# Nanobody variants against an alpha-amylase/branching enzyme C-terminal domain protein

The target is an alpha-amylase/branching enzyme C-terminal all beta domain-containing protein from Mesangiospermae.

Target sequence, possibly a single domain: MQQFDQAMQHVEAKYGFMTSEHQYVSRKDEGERVIVFERGNLVFVFNFHWHESYCGYRVGCSKPGKYKIVLDSDDLLFGGFNRLNHDVEFFSAEGWYDNRPRSLLVYAPNRTAVVYALVEDEPKATGNLQLTENVKNC

Starting nanobody, numbered sequentially like the target: EVQLVESGGGLVQPGGSLRLSCAASGFSLLFYFMSWVRQAPGKGLEWIGRIFIDGDTDYNPSLKSLVTISRDNSKNTLYLQMNSLRAEDTATYYCARSSFFTDEPDYWGQGTTVTVSS

In silico complex, binder last:
Amino acid sequence: MQQFDQAMQHVEAKYGFMTSEHQYVSRKDEGERVIVFERGNLVFVFNFHWHESYCGYRVGCSKPGKYKIVLDSDDLLFGGFNRLNHDVEFFSAEGWYDNRPRSLLVYAPNRTAVVYALVEDEPKATGNLQLTENVKNC
Amino acid sequence: EVQLVESGGGLVQPGGSLRLSCAASGFSLLFYFMSWVRQAPGKGLEWIGRIFIDGDTDYNPSLKSLVTISRDNSKNTLYLQMNSLRAEDTATYYCARSSFFTDEPDYWGQGTTVTVSS
């Protein structure tokens, strides 16, 4: 817990997500136990389910470009199961989803919080969802 | 180091209003459920409500009309607004942090005392 709190503070120092004036909750699903929201150029994906993990889970986002995991409660360092590879690159796909102009296809493991950051704004990005290593290996 | 510090307590007259603060440090409120709990003199703990990581709130039905929980993310601070205060609202008020993985609080503040008296 303490190591995760320190990692969280580092991400805050880099991205300033606590000071963002905008928060958009794109999904709150009681059956799936999932909440997805955005602050700044970050997408926060929480899976509260005690048992169910969601492979190939589509989440809405705002920007065309490359997203990467910048915080993951499932990391071994934090006592998690290390089910996500942080070197994977996620390119947002064109097309409205959950009232957002673009989307990502992610793996949402049970009992995790994962944050994706826009690391490269690419207005020319393709519109198609792509299977990444994290989704293929679920 | 994780810390929770409540403030804003004091003496208030019946029918009055008060806003309590819980300043959090060492972590971000966005990743944890935050709760307000109170303890009247000689009584057990009474849950007031909680705020979810997305900002949605859930309240003790008996207190719902009297209280509002909010937060200011830029200040990493949780608030409890209390209205129409009564003598039975005299208590020590605590904020608590719980991870979304468990229902159990892992950190508590030291509390701030509210006295409702003529």

All structures and outcomes below come from computation, not experiment.

## Trial 1: S28→D/Y32→H/F101→W

Within the binder, the S28→D/Y32→H/F101→W change greatly decreases predicted affinity relative to the starting design. Beforehand, binder S28 rests against target M8, F17 and M18, binder Y32 hydrogen-bonds to target D5, and binder F101 engages target R111 and T112. The variant cannot be placed reliably on the target. A charge among the nonpolar neighbours of position 28 may be costly, but no mutation can be singled out.

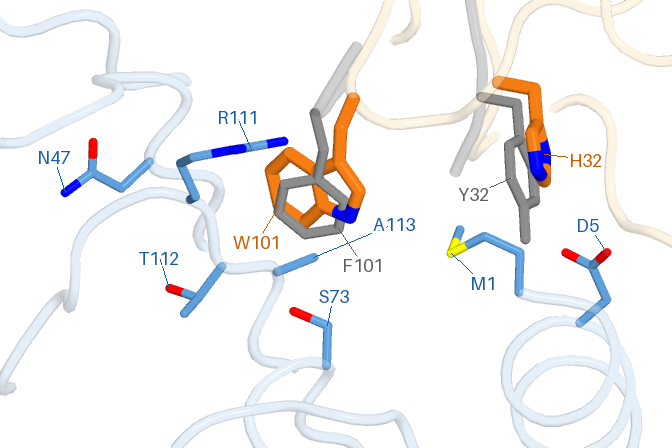
F101→W and Y32→H, with old side chains in gray, new ones in orange, and target residues including D5, R111 and T112 in blue. Each close-up shows one of several predicted models, with close polar atoms joined by dashes; a bond that most other predictions lack is treated as absent in the text.

## Trial 2: Y32→V

With Y32→V applied to the starting design, binding is predicted to be reduced. This CDR1 tyrosine hydrogen-bonds to D5 and lies against M8, both helical target residues. Valine is shorter and has no hydroxyl, which probably explains the loss, although the variant's pose is uncertain.

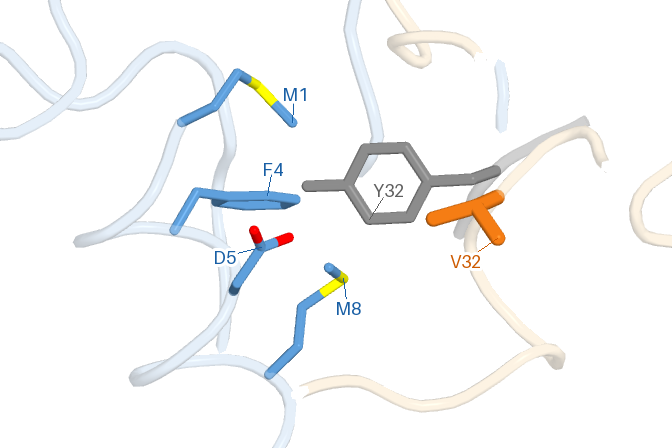
Y32→V with target M1, F4, D5 and M8.

## Trial 3: F100→I

Consider F100→I, which improves modelled binding and gives the best design so far. In CDR3, phenylalanine contacts target F46, F48, T112 and A113, whereas isoleucine keeps only the aromatic partners. Binder Y32 also loses contact with target M8. These losses do not explain the gain, though a smaller aliphatic group may sit more comfortably here.

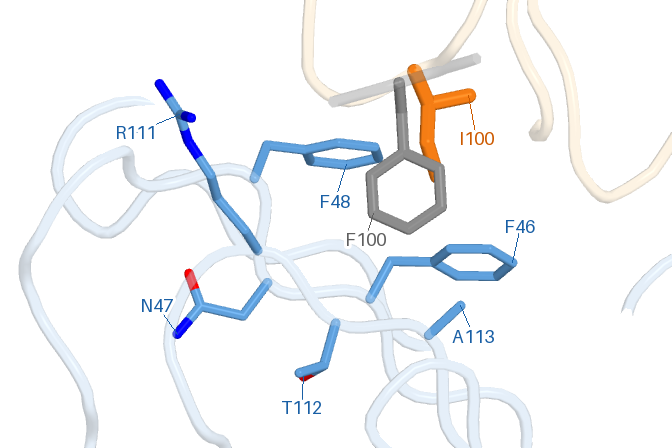
F100→I with target F46, F48, T112 and A113.

## Trial 4: R97→G

Computed against the best design so far, R97→G is strongly negative for binding. The arginine, at the base of CDR3, forms a salt bridge with target D5. Glycine cannot pair with that carboxylate and may also loosen the loop; no dependable pose emerges.

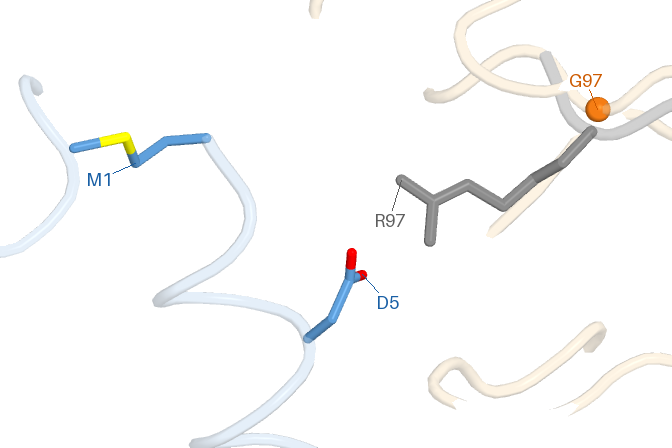
R97→G with target M1 and D5.

## Trial 5: L30→E/D56→F/I100→F

The L30→E/D56→F/I100→F change sharply lowers the binder's predicted affinity. It puts a charge where leucine meets target F17, M18 and R39, removes the aspartate that pairs with target K28, and reverses the favorable mutation at position 100. Each could contribute, and the modelled complex is too uncertain to show new contacts.

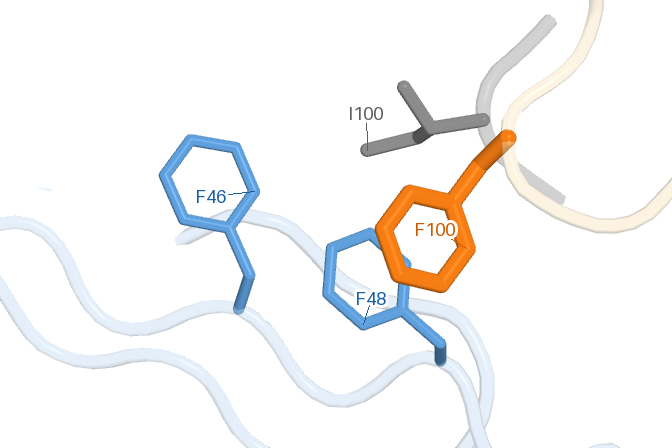
I100→F with target F46 and F48, the variant laid onto the earlier design's pose.

## Trial 6: I53→P

With I53→P applied, binding is expected to be enhanced, and P53 joins I100 in the best design so far. Isoleucine touches target F37, F46 and F48, while proline retains only F46. Meanwhile, binder D54 gains contact with target F37, and binder Y32 returns to target M8. Proline restricts the backbone, so it may hold CDR2 in a shape that suits its neighbours.

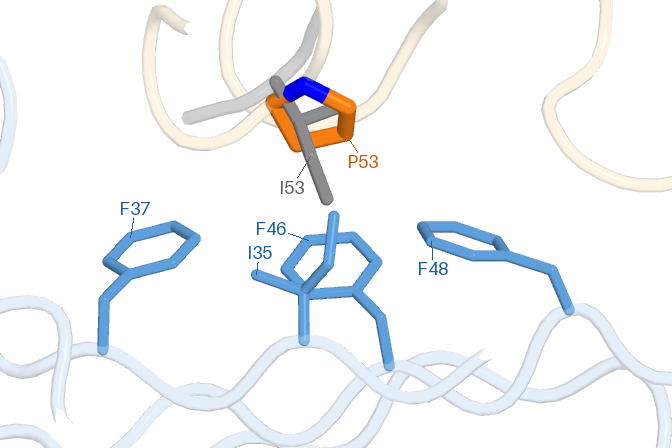
I53→P with target I35, F37, F46 and F48.

## Trial 7: D54→G

Consider D54→G, which worsens computed binding. The aspartate makes a backbone hydrogen bond to target Q23, forms a salt bridge with target K28, and lies against target I35 and F37. Glycine merely grazes target Q23, V25 and F37, suggesting that the cost comes from losing both polar anchoring and packing.

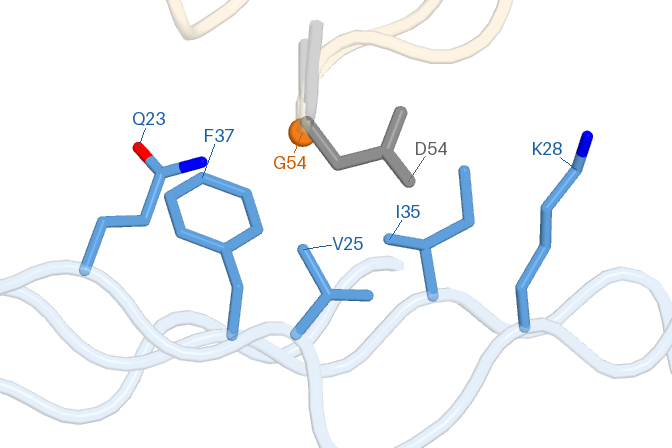
D54→G with target Q23, V25, K28, I35 and F37.

## Trial 8: P53→W

Compared with the best design so far, P53→W has a strongly negative computed outcome. Proline sits against target F46, but the tryptophan variant finds no convincing binding position. Since isoleucine is also accommodated here, the indole is probably too bulky, and proline's backbone restraint is lost as well.

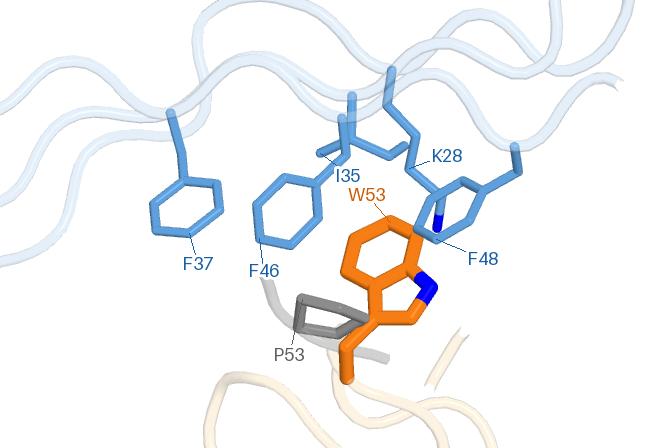
P53→W with target K28, I35, F37, F46 and F48.

## Trial 9: Y32→G

Within the binder, Y32→G greatly decreases predicted affinity. Tyrosine's hydrogen bond to target D5 and contact with target M8 disappear, and glycine makes no lasting contact. Binder F101 also stops packing against target R111. Together with the valine result, this suggests that the position needs tyrosine's reach and polar tip.

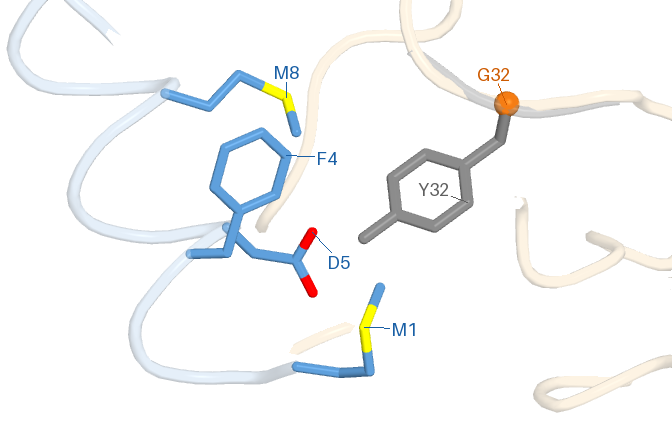
Y32→G with target M1, F4, D5 and M8.

## Trial 10: S28→W

With S28→W applied, modelled binding is reduced. Tryptophan keeps serine's target partners, M8, F17 and M18, and adds Q9 and E12. Binder G26 gains a backbone hydrogen bond to target Q9, and binder L30 reaches target F44. The added contacts do not account for the decline; accommodating the large ring may introduce strain.

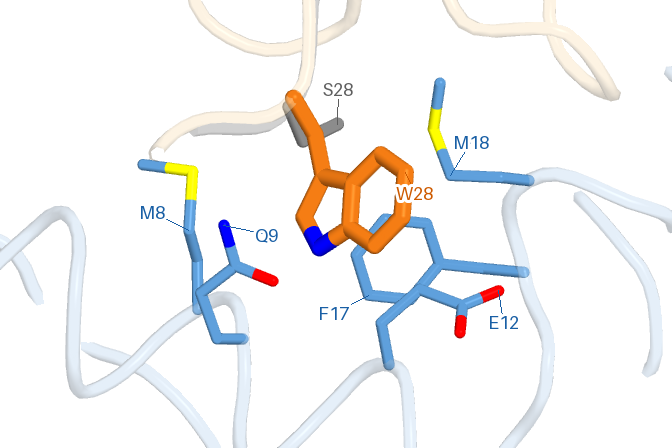
S28→W with target M8, Q9, E12, F17 and M18.

## Trial 11: D54→P

Consider D54→P, which severely worsens predicted binding. Proline retains the backbone hydrogen bond to target Q23 and lies against target V25, I35 and F37, but the salt bridge to target K28 is gone and the binder shifts. Its F27, S28 and L30 lose target D5, M8 and F17, respectively, and its R50 approaches the like-charged target R33. New contacts from binder F52 to target K28 and from binder P53 to target F37 apparently cannot compensate.

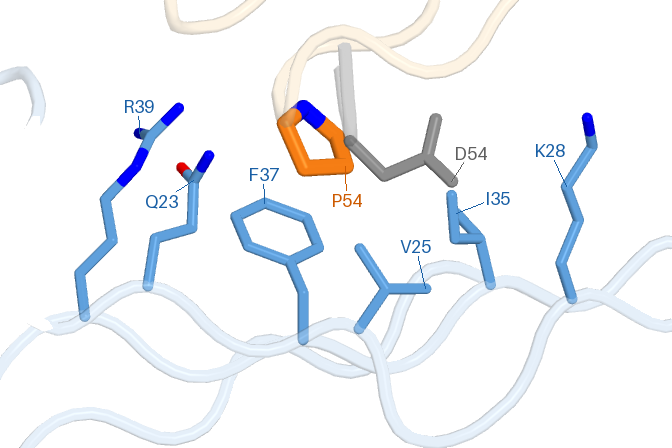
D54→P with target Q23, V25, K28, I35 and F37.

## Trial 12: D54→E

Computed against the best design so far, D54→E is negative for binding. Glutamate preserves the hydrogen bond to target Q23, the salt bridge with target K28 and the existing packing, while adding packing against target V25 and K28. The contacts offer no clear explanation. Charge alone seems insufficient, and aspartate's shorter, less flexible side chain may fit better.

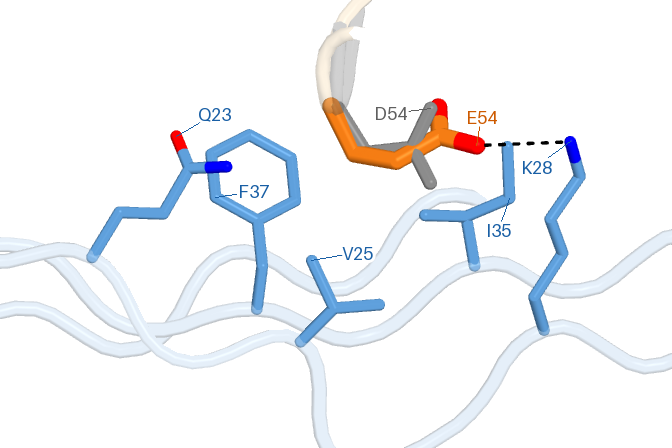
D54→E with target Q23, V25, K28, I35 and F37.

## Trial 13: R97→L

The R97→L change steeply decreases the binder's expected affinity. Leucine cannot replace arginine's salt bridge to target D5, and the variant has no reliable pose. Because both glycine and the much larger leucine fare badly, the long, positively charged side chain is probably what matters.

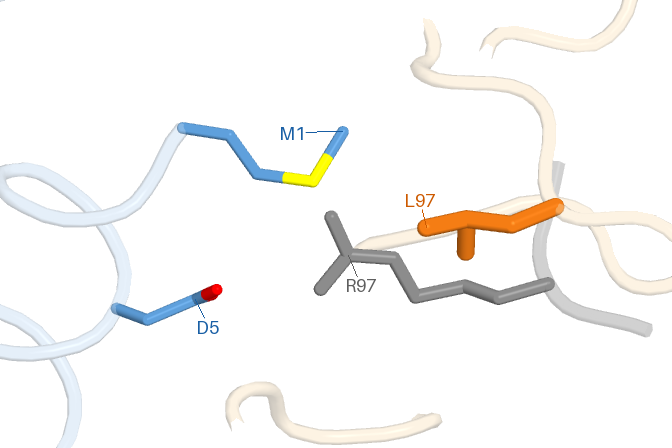
R97→L with target M1 and D5.

## Trial 14: L30→E

With L30→E applied, predicted binding is greatly reduced. Leucine nestles against target F17, M18 and R39, whereas the variant's placement is unresolved. Burying a carboxylate here probably costs more than any pairing with that arginine could repay. This mutation alone might therefore account for the loss in trial 5, without clearing its companions.

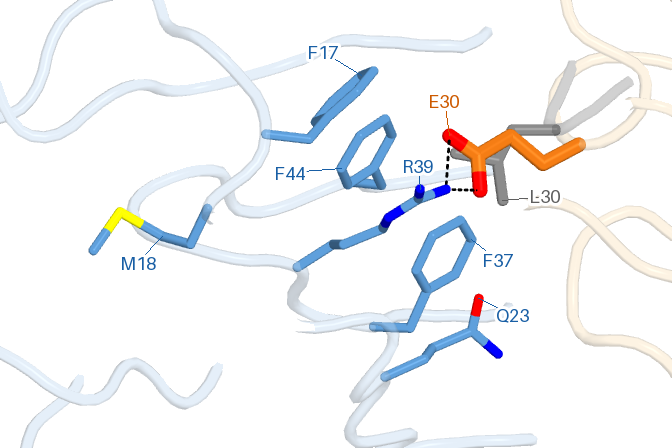
L30→E with target F17, M18, F37, R39 and F44.

## Trial 15: F101→I

Consider F101→I, which weakens binding in the model. Phenylalanine spans target R111 and T112, while isoleucine reaches only the arginine. The broad ring plausibly covers this strand better, so an exchange that helps at binder position 100 does not transfer to its neighbour.

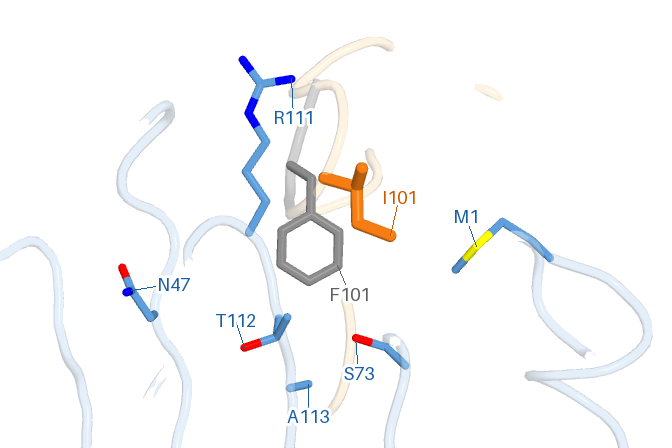
F101→I with target R111, T112 and A113.

## Trial 16: D56→F/I100→F/T102→G

Relative to the best design so far, D56→F/I100→F/T102→G is computed to be strongly negative for binding. Binder D56 had paired with target K28, binder I100 had touched target F46 and F48, and binder T102 had no persistent partner. The variant yields no trustworthy complex. A lost salt bridge, the restored phenylalanine and a more flexible CDR3 are all possible causes.

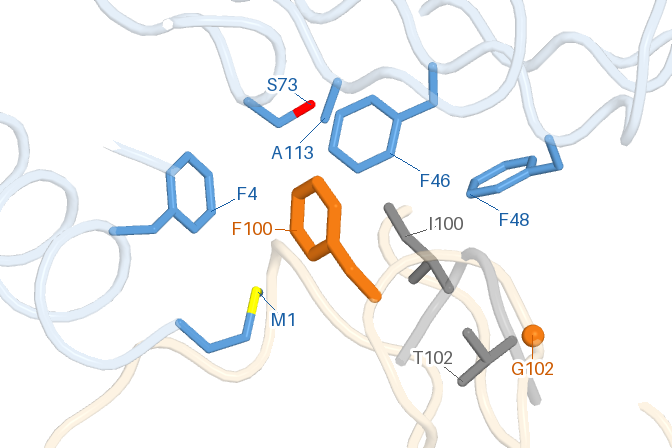
I100→F and T102→G with target F4, F46, F48 and A113.

## Trial 17: F27→Y/F52→M/I100→L

Within the binder, the F27→Y/F52→M/I100→L change increases predicted affinity and is carried forward. Position 27 still lies against target D5, and position 52 remains marginal, with methionine only brushing target K28. Leucine contacts target F4 in place of F46 and F48, while binder F101 gains target A113. Repacking of CDR3 may explain the improvement, but none of these mutations is tested alone.

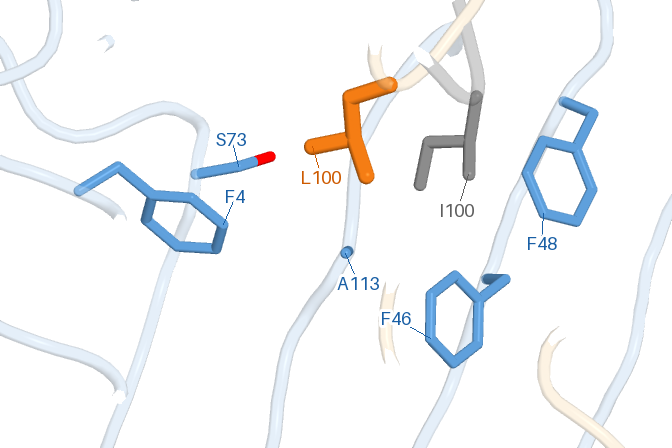
I100→L with target F4, F46, F48 and A113.

## The combined design: F27→Y/F52→M/I53→P/F100→L

The variant from trial 17 is the best overall. It is predicted to bind far better than the starting nanobody, and its interface is modelled with confidence.

Its sequence is: EVQLVESGGGLVQPGGSLRLSCAASGYSLLFYFMSWVRQAPGKGLEWIGRIMPDGDTDYNPSLKSLVTISRDNSKNTLYLQMNSLRAEDTATYYCARSSLFTDEPDYWGQGTTVTVSS

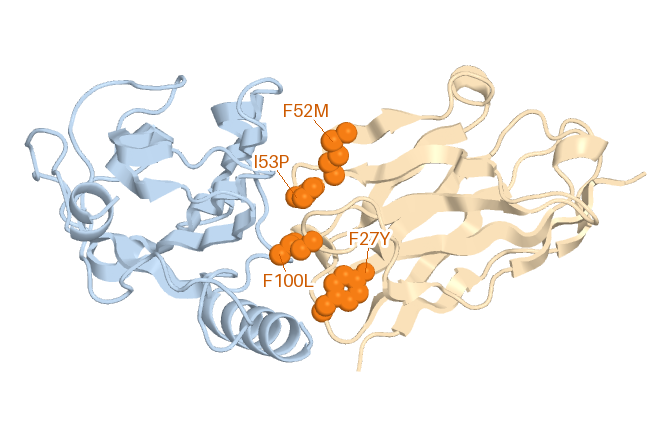
The whole final complex, with the target in pale blue, the binder in pale orange, and side chains that differ from the start as orange spheres.

## What the target wants from a binder

The predictions favor a hydrophobic centre flanked by specific polar anchors. In CDR1, binder L30 and F31 cover a largely nonpolar target surface including F17, M18, F44 and F46, although F31 is never varied. On one side, target D5 calls for tyrosine at binder position 32 and arginine at 97. On the other, target K28 pairs with binder D54, where glycine, proline and even glutamate do worse. Binder D56 shares that lysine, but is changed only in combinations.

Elsewhere in the binder, the predictions favor small serine at 28, compact proline at 53, an aliphatic residue at 100 and phenylalanine at 101. They argue against a negative charge at 30, tryptophan at 28 or 53, and removal of the polar anchors. On this surface, side chains of suitable size and charge appear to matter more than additional contacts.